The binder covers a helix, the turn that follows it and a neighboring strand on a GYD domain-containing protein from Halobacteria. This surface is rich in acidic side chains, with small nonpolar patches between them.

Target sequence: MPTYVTLWNFTPEGAKTVQDSPSNLDRVADRFQELGGELREYYLLMGQYDSVSICDFPDDQTAAQAVLSVLEEGNATAETLRGFTGEEFAKMVDDMA

Starting antibody Fv: VH: QVQLVQSGAEVKKPGSSVKVSCKASGGSSSGYVISWVRQAPGQGLEWMGGIIVKLDRANYAQKFQGRVTITADESTSTAYMELSSLRSEDTAVYYCARAVFDPDGRSSYVWGKGTTVTVSS VL: QSVLTQPPSVSAAPGQKVTISCSGSSSDFRSERVSWYQQLPGTAPKLLIYDNDERASGIPDRFSGSKSGTSATLGITGLQTGDEADYYCGTKYGWRAYILVFGGGTKLTVL

The two are predicted to dock like this:
Amino acid sequence: MPTYVTLWNFTPEGAKTVQDSPSNLDRVADRFQELGGELREYYLLMGQYDSVSICDFPDDQTAAQAVLSVLEEGNATAETLRGFTGEEFAKMVDDMA
Amino acid sequence: QVQLVQSGAEVKKPGSSVKVSCKASGGSSSGYVISWVRQAPGQGLEWMGGIIVKLDRANYAQKFQGRVTITADESTSTAYMELSSLRSEDTAVYYCARAVFDPDGRSSYVWGKGTTVTVSS
Amino acid sequence: QSVLTQPPSVSAAPGQKVTISCSGSSSDFRSERVSWYQQLPGTAPKLLIYDNDERASGIPDRFSGSKSGTSATLGITGLQTGDEADYYCGTKYGWRAYILVFGGGTKLTVL
């Protein structure tokens, strides 16, 4: 199952409404579920990025739609990475041998 | 409007298994999440497990772990719940429920009519 | 996992108002969204309220929901004998919509 890691930063607009972020996260999770995916983990971060999400989606197009649905609200920017679990990585290495 | 049609009532002996089906019609192509909830006579609602169909990811309540298997066939829009090693305490009405989303993306559930499973010797 | 607590029964006369409470653990429940279900005898649960206070389609406005802090409330005004049923509150576990948690149910008797 494809895993996606998204690194988020608040826009100036998003920072103004940070007190609403827990409710907004819950709505984002529902939206991701409506698209057929799942928000597995979310962390508020200190430093270069403001938060990280770890999600599963059935394919890249769905993952892109999910990220776009958050971006169109204008409250965050995103960098999305296609991830592989440690188990998937181990299998890739085995197939190399 | 999503409709959920469940399979008919079943009478089972202790130690056997039962497989209940739940077919959805009229739903959108959006996310397909099915939960299974049972209700023993005179008792409350008890979540058994659920599945995210697009991810083929099932999760089960601890009480049923090892006895319940939830699967789905997206091509027929049908979900299944199989409960094994039946006991008299498993006599209940078994409901499927599907997540639906309003225009703001807020989730709620549509319920099937239920399937009565009776476990007796 | 949250435990949702409801009174086992409530009663009121036709035409009166009743409220049914639902409480959970303070940390998890504050961020959780509550649904309310009506179960008439011999029938499947029917959604009344979702997202704390949104009425489901076709539900009359004499049914209302609210939530504050560690408690959610279903309000029913203008009680009718047909409202006699079991009422359940429910949440999803955290923000994971496919994991459901239910209260123990409240039997409403209309005298």

Binder residues are labeled HC (heavy chain) or LC (light chain) and numbered sequentially along each chain; unlabeled residues belong to the target. All structures and outcomes here come from computation, not experiment.

At the start, HC CDR3 lies against the helix at Asp30, Gln33 and Glu34, while HC CDR2 covers the turn around Gly37. LC CDR3 reaches from Asp26 on the helix to Glu38 on the strand.

## Variant 1: HC 55, 106; LC 96, 97

Alanine in place of HC Leu55, glycine in place of HC Arg106, glutamine in place of LC Arg96 and tyrosine in place of LC Ala97 are predicted to bind far worse than the start. No reliable pose emerges. Shortening HC Leu55 probably sacrifices packing around Met1 and Pro58, and glutamine cannot reproduce LC Arg96's salt bridge to Glu38.

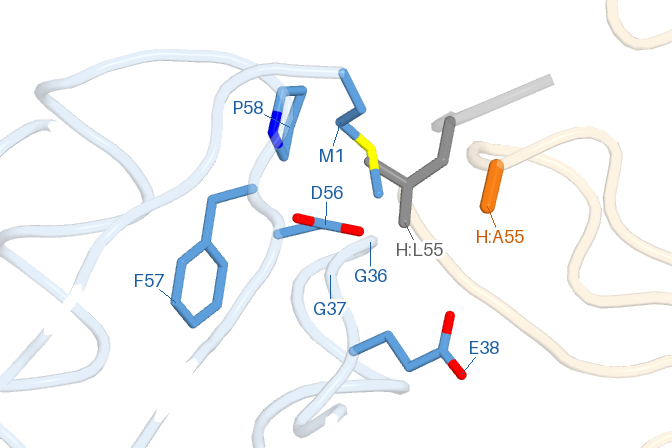
Alanine replaces HC Leu55 near target Met1, Gly37 and Pro58, with the old side chain gray, the new one orange and target residues blue. The close-ups each come from a single predicted structure, whose polar contacts are dashed; the discussion ignores those that don't recur across predictions.

## Variant 2: HC 55; LC 97

With tyrosine in place of both HC Leu55 and LC Ala97, the design is strongly disfavored by the calculation. Its placement is uncertain. The rings may crowd the patch under HC Leu55 or disturb LC Ala97's backbone hydrogen bond to Gln33.

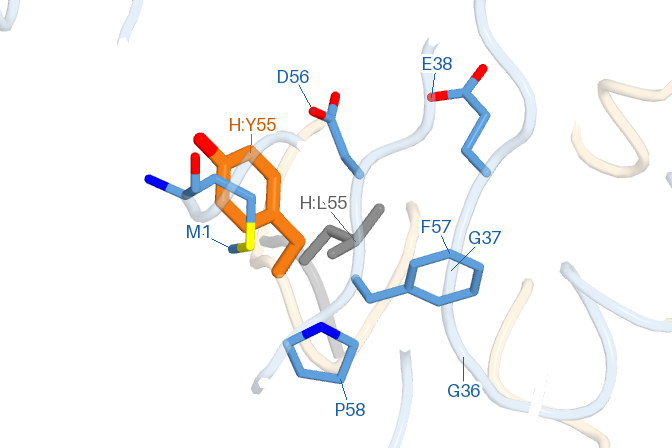
Tyrosine replaces HC Leu55 near target Met1 and Pro58, overlaid on the earlier pose.

## Variant 3: HC 107; LC 97

Arginine in place of HC Ser107, with tyrosine in place of LC Ala97, greatly underperforms in silico, again without a trustworthy pose. Arginine could complement Asp30, but the compact serine already hydrogen-bonds to it. The LC tyrosine, shared by all three variants, is also a suspect.

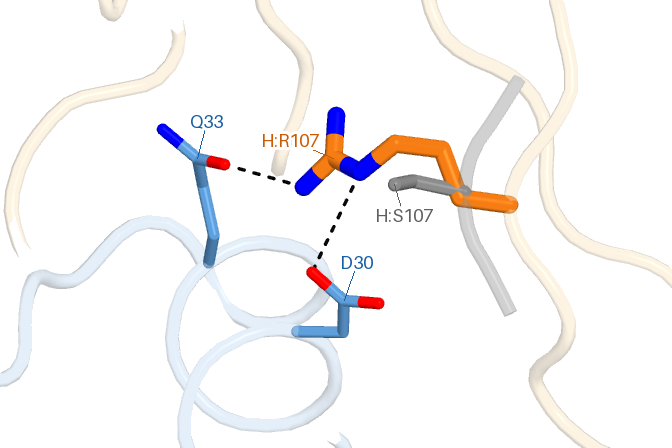
Arginine replaces HC Ser107 beside target Asp30 and Gln33.

## Variant 4: HC 30, 101; LC 98

Phenylalanine in place of HC Ser30, serine in place of HC Phe101 and isoleucine in place of LC Tyr98 are computed to be highly unfavorable. The complex cannot be modeled reliably. Serine probably covers less of the helix than HC Phe101, and isoleucine cannot make LC Tyr98's hydrogen bond to Glu38.

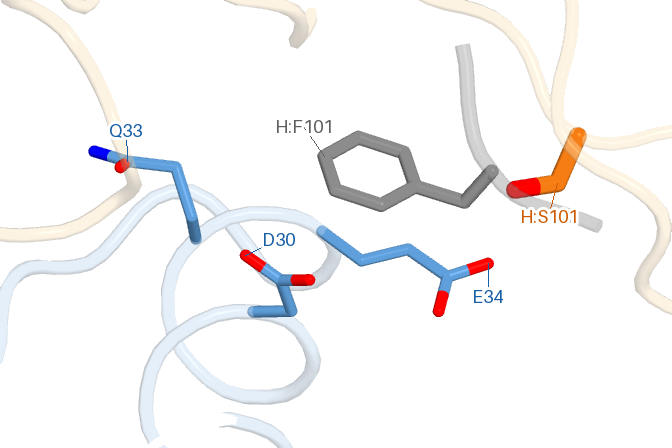
Serine replaces HC Phe101 near target Asp30, Gln33 and Glu34, overlaid on the earlier pose.

## Variant 5: LC 28, 93, 95

Asparagine in place of LC Asp28, valine in place of LC Tyr93 and leucine in place of LC Trp95 leave predicted binding essentially unchanged. The first two positions make no lasting target contact. Leucine keeps tryptophan's packing on Ala29 and Leu39 but loses Arg40 and Glu41, suggesting that the large ring is dispensable. The starting design stays.

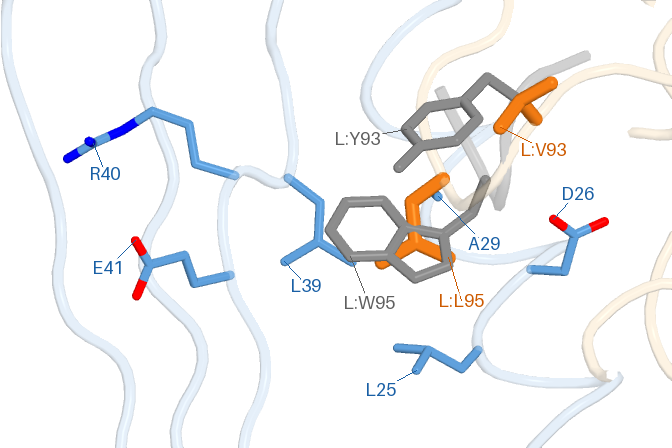
Leucine replaces LC Trp95 and valine replaces LC Tyr93, shown with target Ala29 and Leu39.

## Variant 6: HC 105; LC 98

Proline in place of HC Gly105 and phenylalanine in place of LC Tyr98 are expected to reduce affinity sharply. No dependable pose results. Proline may distort a loop that skims the helix, while phenylalanine lacks the hydroxyl that bonded to Glu38.

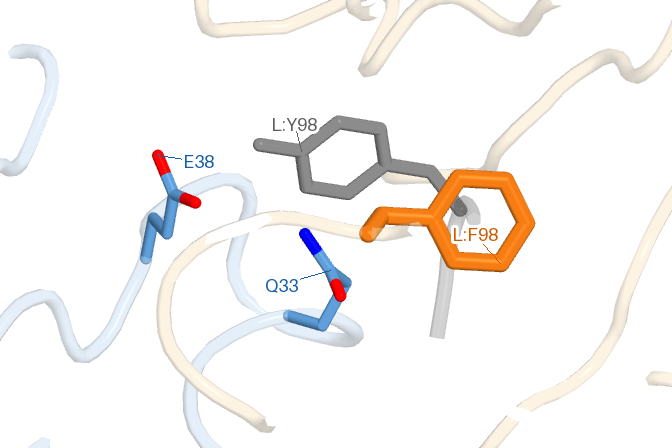
Phenylalanine replaces LC Tyr98 near target Gln33 and Glu38, overlaid on the earlier pose.

## Variant 7: HC 55, 101, 107; LC 95

This variant has phenylalanine in place of HC Leu55, leucine in place of HC Phe101, asparagine in place of HC Ser107 and aspartate in place of LC Trp95. It is predicted to bind much worse, and its pose is unresolved. Aspartate puts negative charge where tryptophan packed on Leu39 and Glu41, a plausible liability, though any of the substitutions could contribute.

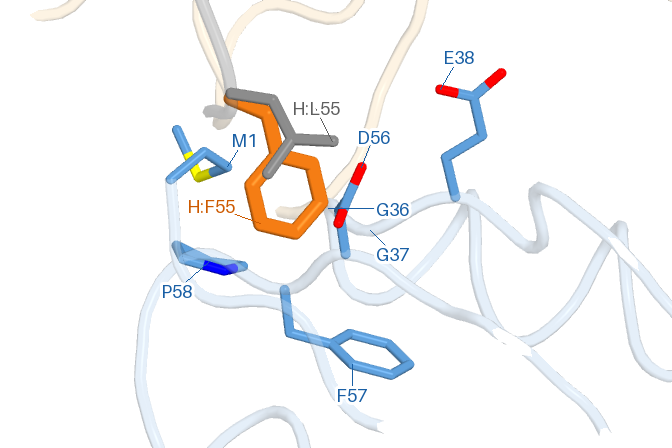
Phenylalanine replaces HC Leu55 near target Met1 and Pro58, overlaid on the earlier pose.

## Variant 8: LC 32, 95, 98

Phenylalanine in place of LC Glu32, leucine in place of LC Trp95 and arginine in place of LC Tyr98 together outperform the start in silico. LC Arg98 gives up tyrosine's bond to Glu38 for salt bridges with Asp26 and Asp30. LC Leu95 rests on Leu25 and Leu39, and LC Phe32 only grazes Asp26. A better charge match to the acidic helix is the likely explanation, although no substitution is isolated. All three carry forward in the best design so far.

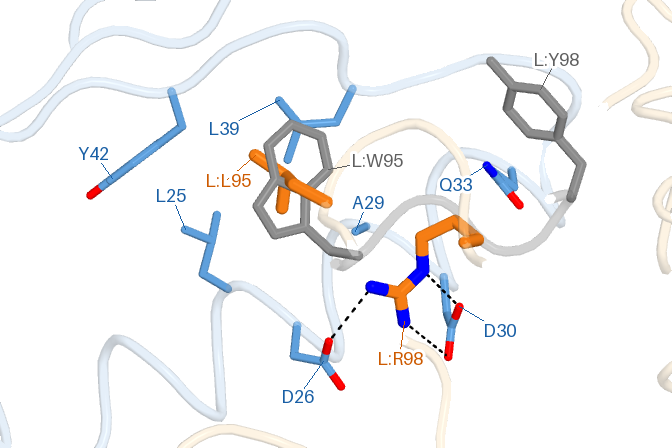
Leucine replaces LC Trp95 and arginine replaces LC Tyr98 near target Leu25, Asp26, Asp30 and Leu39.

## Variant 9: HC 31, 52, 55; LC 31

Arginine in place of HC Gly31, glutamine in place of both HC Ile52 and HC Leu55, and lysine in place of LC Ser31 are heavily disfavored by the calculation. No convincing pose forms. The two aliphatic residues covered the turn around Gly36 and Gly37, which polar amides may do poorly. The long basic side chains may also crowd Glu34 and Pro22.

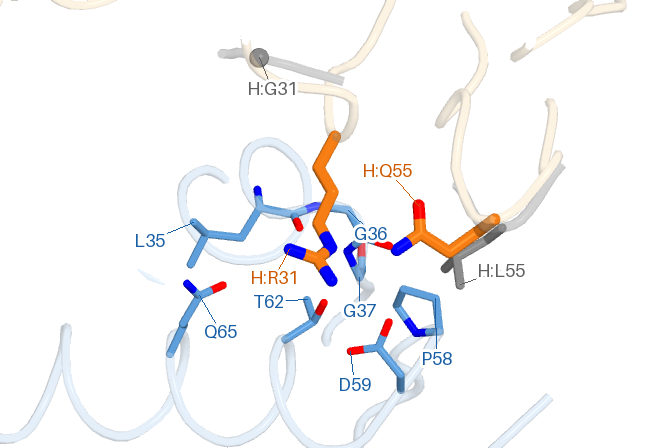
Glutamine replaces HC Leu55 and arginine replaces HC Gly31 near target Leu35, Gly36 and Pro58, overlaid on the earlier pose.

## Variant 10: HC 99; LC 56

Leucine in place of HC Ala99, with proline in place of LC Ala56, is computed to be unfavorable. Leucine packs against Asp30, whereas alanine only brushed Glu34, and LC position 56 stays off the target. These contacts do not explain the decline.

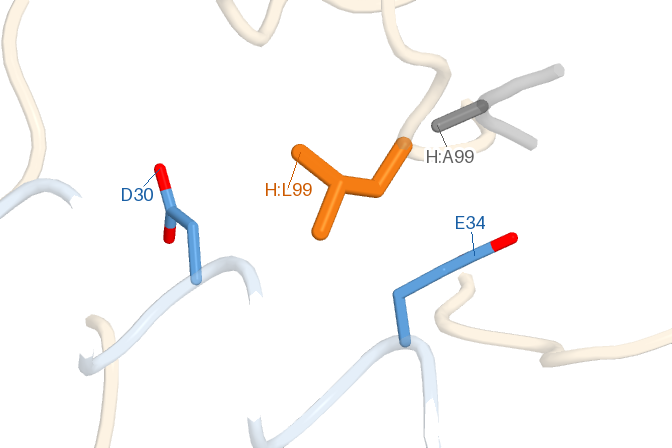
Leucine replaces HC Ala99 beside target Asp30 and Glu34.

## Variant 11: HC 106; LC 28, 97

Tyrosine in place of HC Arg106, asparagine in place of LC Asp28 and valine in place of LC Ala97 are predicted to bind far worse than variant 8. LC Val97 gains a backbone hydrogen bond to Glu38, while the other two positions remain without stable contacts. Nothing here accounts for so large a drop.

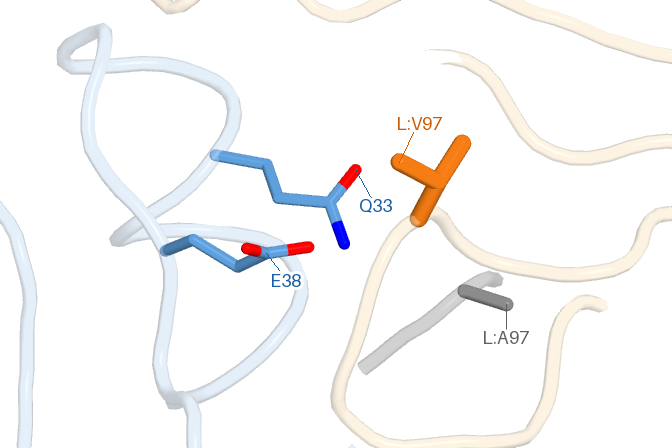
Valine replaces LC Ala97 near target Gln33 and Glu38.

## Variant 12: HC 99, 101, 106; LC 97

Leucine in place of both HC Ala99 and HC Phe101, tyrosine in place of HC Arg106 and valine in place of LC Ala97 are expected to enhance affinity. HC Leu99 packs on Asp30, HC Leu101 adds Arg31 to phenylalanine's Glu34 contact, and HC Tyr106 now reaches Arg27. LC Val97 bonds through its backbone to Glu38. HC Ser29 and HC Ser30 gain hydrogen bonds to Glu34, although LC Arg33 loses its salt bridges.

Each substitution has already appeared in a losing variant, so the benefit seems to depend on the combination, perhaps through a closer fit along the helix. This becomes the best design so far.

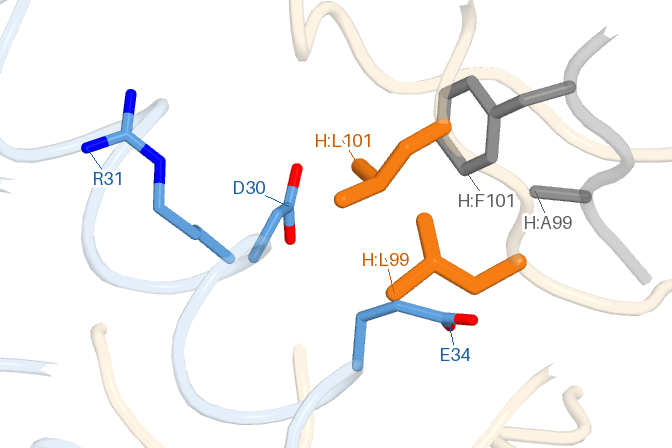
Leucines replace HC Phe101 and HC Ala99 near target Asp30, Arg31 and Glu34, with the old binder overlaid on the new pose.

## Variant 13: HC 32, 104

Phenylalanine in place of HC Tyr32 and lysine in place of HC Asp104 are favored by the calculation. Neither position holds a target contact before or after, so direct contacts offer no explanation. The charge reversal may suit the acidic target at a distance. Both substitutions join the best design so far.

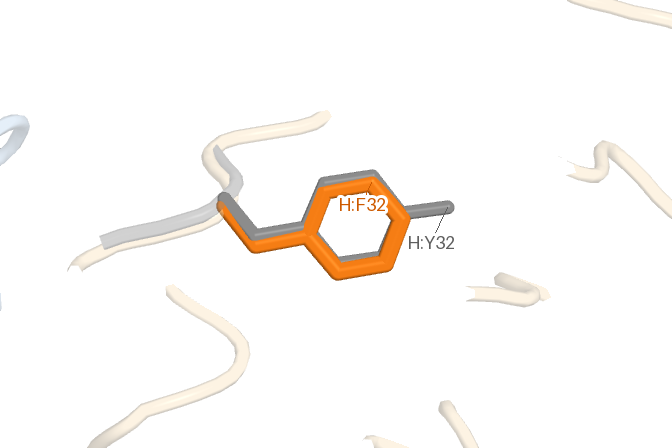
Phenylalanine replaces HC Tyr32, with no target residue near enough to draw.

## Variant 14: HC 99, 106

With proline in place of HC Leu99 and arginine in place of HC Tyr106, the design underperforms variant 13 in silico. Packing on Asp30 disappears, and packing on Arg27 dwindles to a glancing touch. Both losses plausibly loosen the hold on the helix.

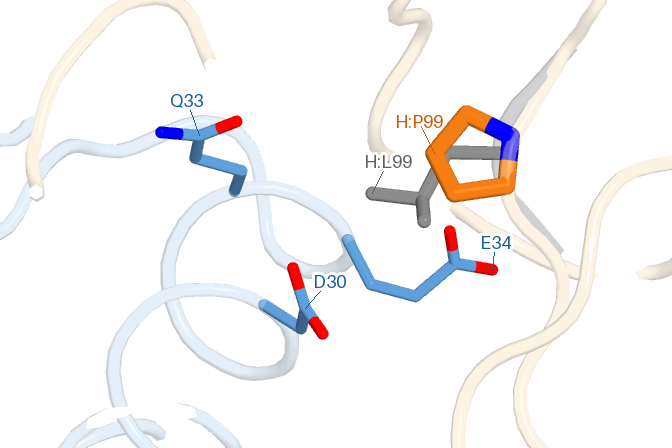
Proline replaces HC Leu99 near target Asp30, Gln33 and Glu34.

## Variant 15: HC 99, 101; LC 95, 98

Alanine in place of HC Leu99, phenylalanine in place of HC Leu101, tryptophan in place of LC Leu95 and tyrosine in place of LC Arg98 restore starting residues and are predicted to bind worse. Tryptophan spreads more widely over the target and tyrosine regains Glu38. However, LC Arg98's salt bridges vanish, as does the leucines' packing on Asp30 and Arg31. Broader aromatic contact apparently does not compensate.

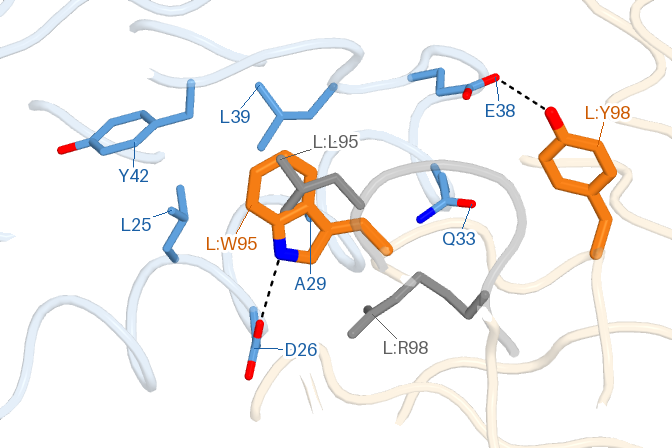
Tryptophan replaces LC Leu95 and tyrosine replaces LC Arg98 near target Asp26, Glu38 and Leu39.

## Variant 16: HC 33, 105, 106

Isoleucine in place of HC Val33, lysine in place of HC Gly105 and histidine in place of HC Tyr106 are computed to be unfavorable. Packing on Gln33 and Arg27 persists, but lysine now lies against the like-charged Arg31. HC CDR2 also loses packing on Gly36 and Asp56. Repulsion or a small shift could be responsible.

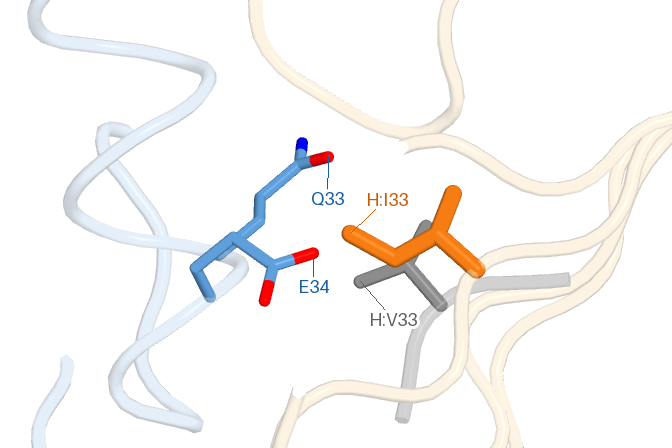
Isoleucine replaces HC Val33 beside target Gln33 and Glu34.

## Variant 17: HC 29, 101

Proline in place of HC Ser29 and asparagine in place of HC Leu101 are expected to reduce affinity. Proline loses serine's hydrogen bond to Glu34, while asparagine keeps leucine's packing on Glu34 but loses Arg31. Either loss may weaken the grip on the helix's end.

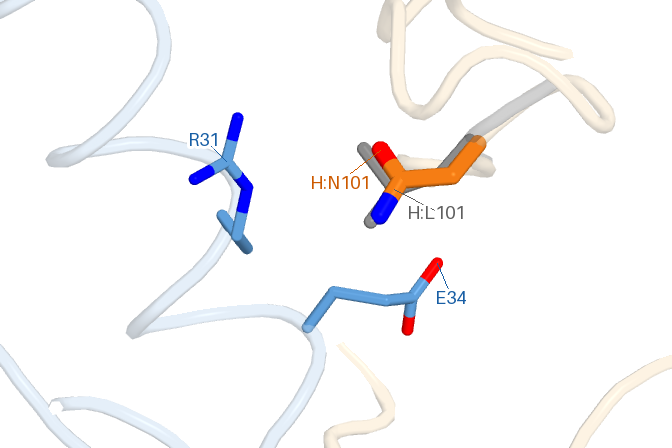
Asparagine replaces HC Leu101 near target Arg31 and Glu34.

## Variant 18: HC 31, 33; LC 98

Proline in place of HC Gly31, histidine in place of HC Val33 and lysine in place of LC Arg98 underperform by a wide margin in silico. Proline, which has no amide hydrogen, loses glycine's backbone bond to Glu34, and histidine slips away from Gln33. Lysine retains the salt bridges but drops arginine's bond to the Asp26 backbone. Preserving charge is apparently insufficient amid these losses.

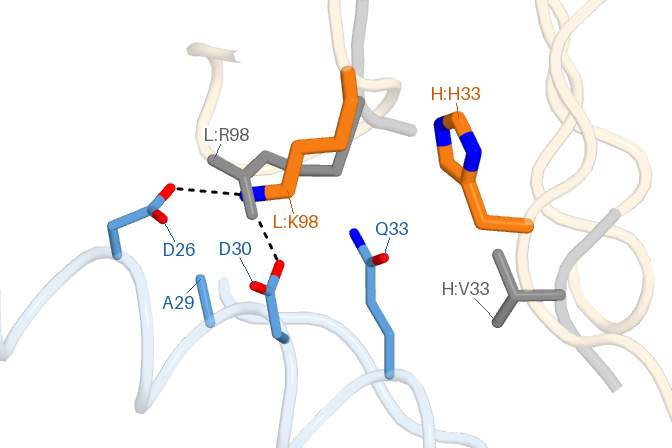
Lysine replaces LC Arg98 and histidine replaces HC Val33 near target Asp26, Asp30 and Gln33.

## What the target favors

The best design overall is variant 13, which also carries the substitutions of variants 8 and 12. It is predicted to bind far better than the start, with a confidently modeled interface.

Final sequence: VH: QVQLVQSGAEVKKPGSSVKVSCKASGGSSSGFVISWVRQAPGQGLEWMGGIIVKLDRANYAQKFQGRVTITADESTSTAYMELSSLRSEDTAVYYCARLVLDPKGYSSYVWGKGTTVTVSS VL: QSVLTQPPSVSAAPGQKVTISCSGSSSDFRSFRVSWYQQLPGTAPKLLIYDNDERASGIPDRFSGSKSGTSATLGITGLQTGDEADYYCGTKYGLRVRILVFGGGTKLTVL

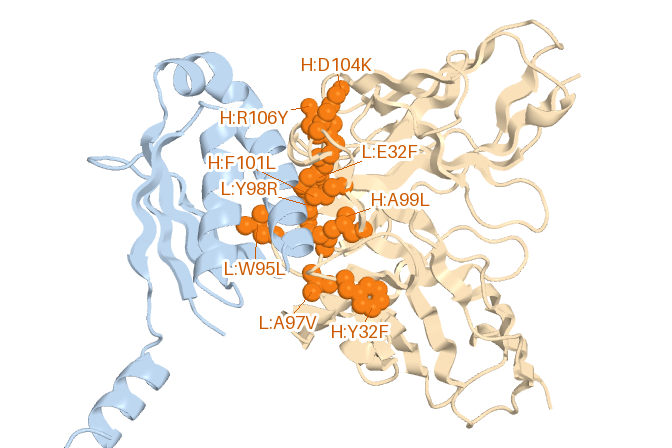
The whole final complex shows the target in pale blue, the binder in pale orange and side chains that differ from the start as orange spheres.

The predictions favor basic side chains facing two acidic patches. LC Arg98, LC Arg33 and LC Lys92 serve the Asp26 and Asp30 patch, while HC Arg57 and LC Arg96 serve the Glu38 and Asp56 patch. Arg27 takes a salt bridge from LC Asp51 and packing from HC Tyr106.

Between the charges, the models favor aliphatic side chains: HC Leu99, HC Leu101 and HC Val33 along the helix, HC Ile52 and HC Leu55 around the turn, and leucine at LC 95 against Leu25 and Leu39. Small residues supply hydrogen bonds, from HC Ser29, HC Ser30 and HC Gly31 to Glu34, and from HC Ser107 to Asp30.

The calculations argue against proline in the contacting HC loops, tyrosine at LC 97, positive charge against Arg31 and the replacements tried for HC Leu55. Because every variant combines substitutions, these preferences are best supported as combinations, and each individual choice remains an inference.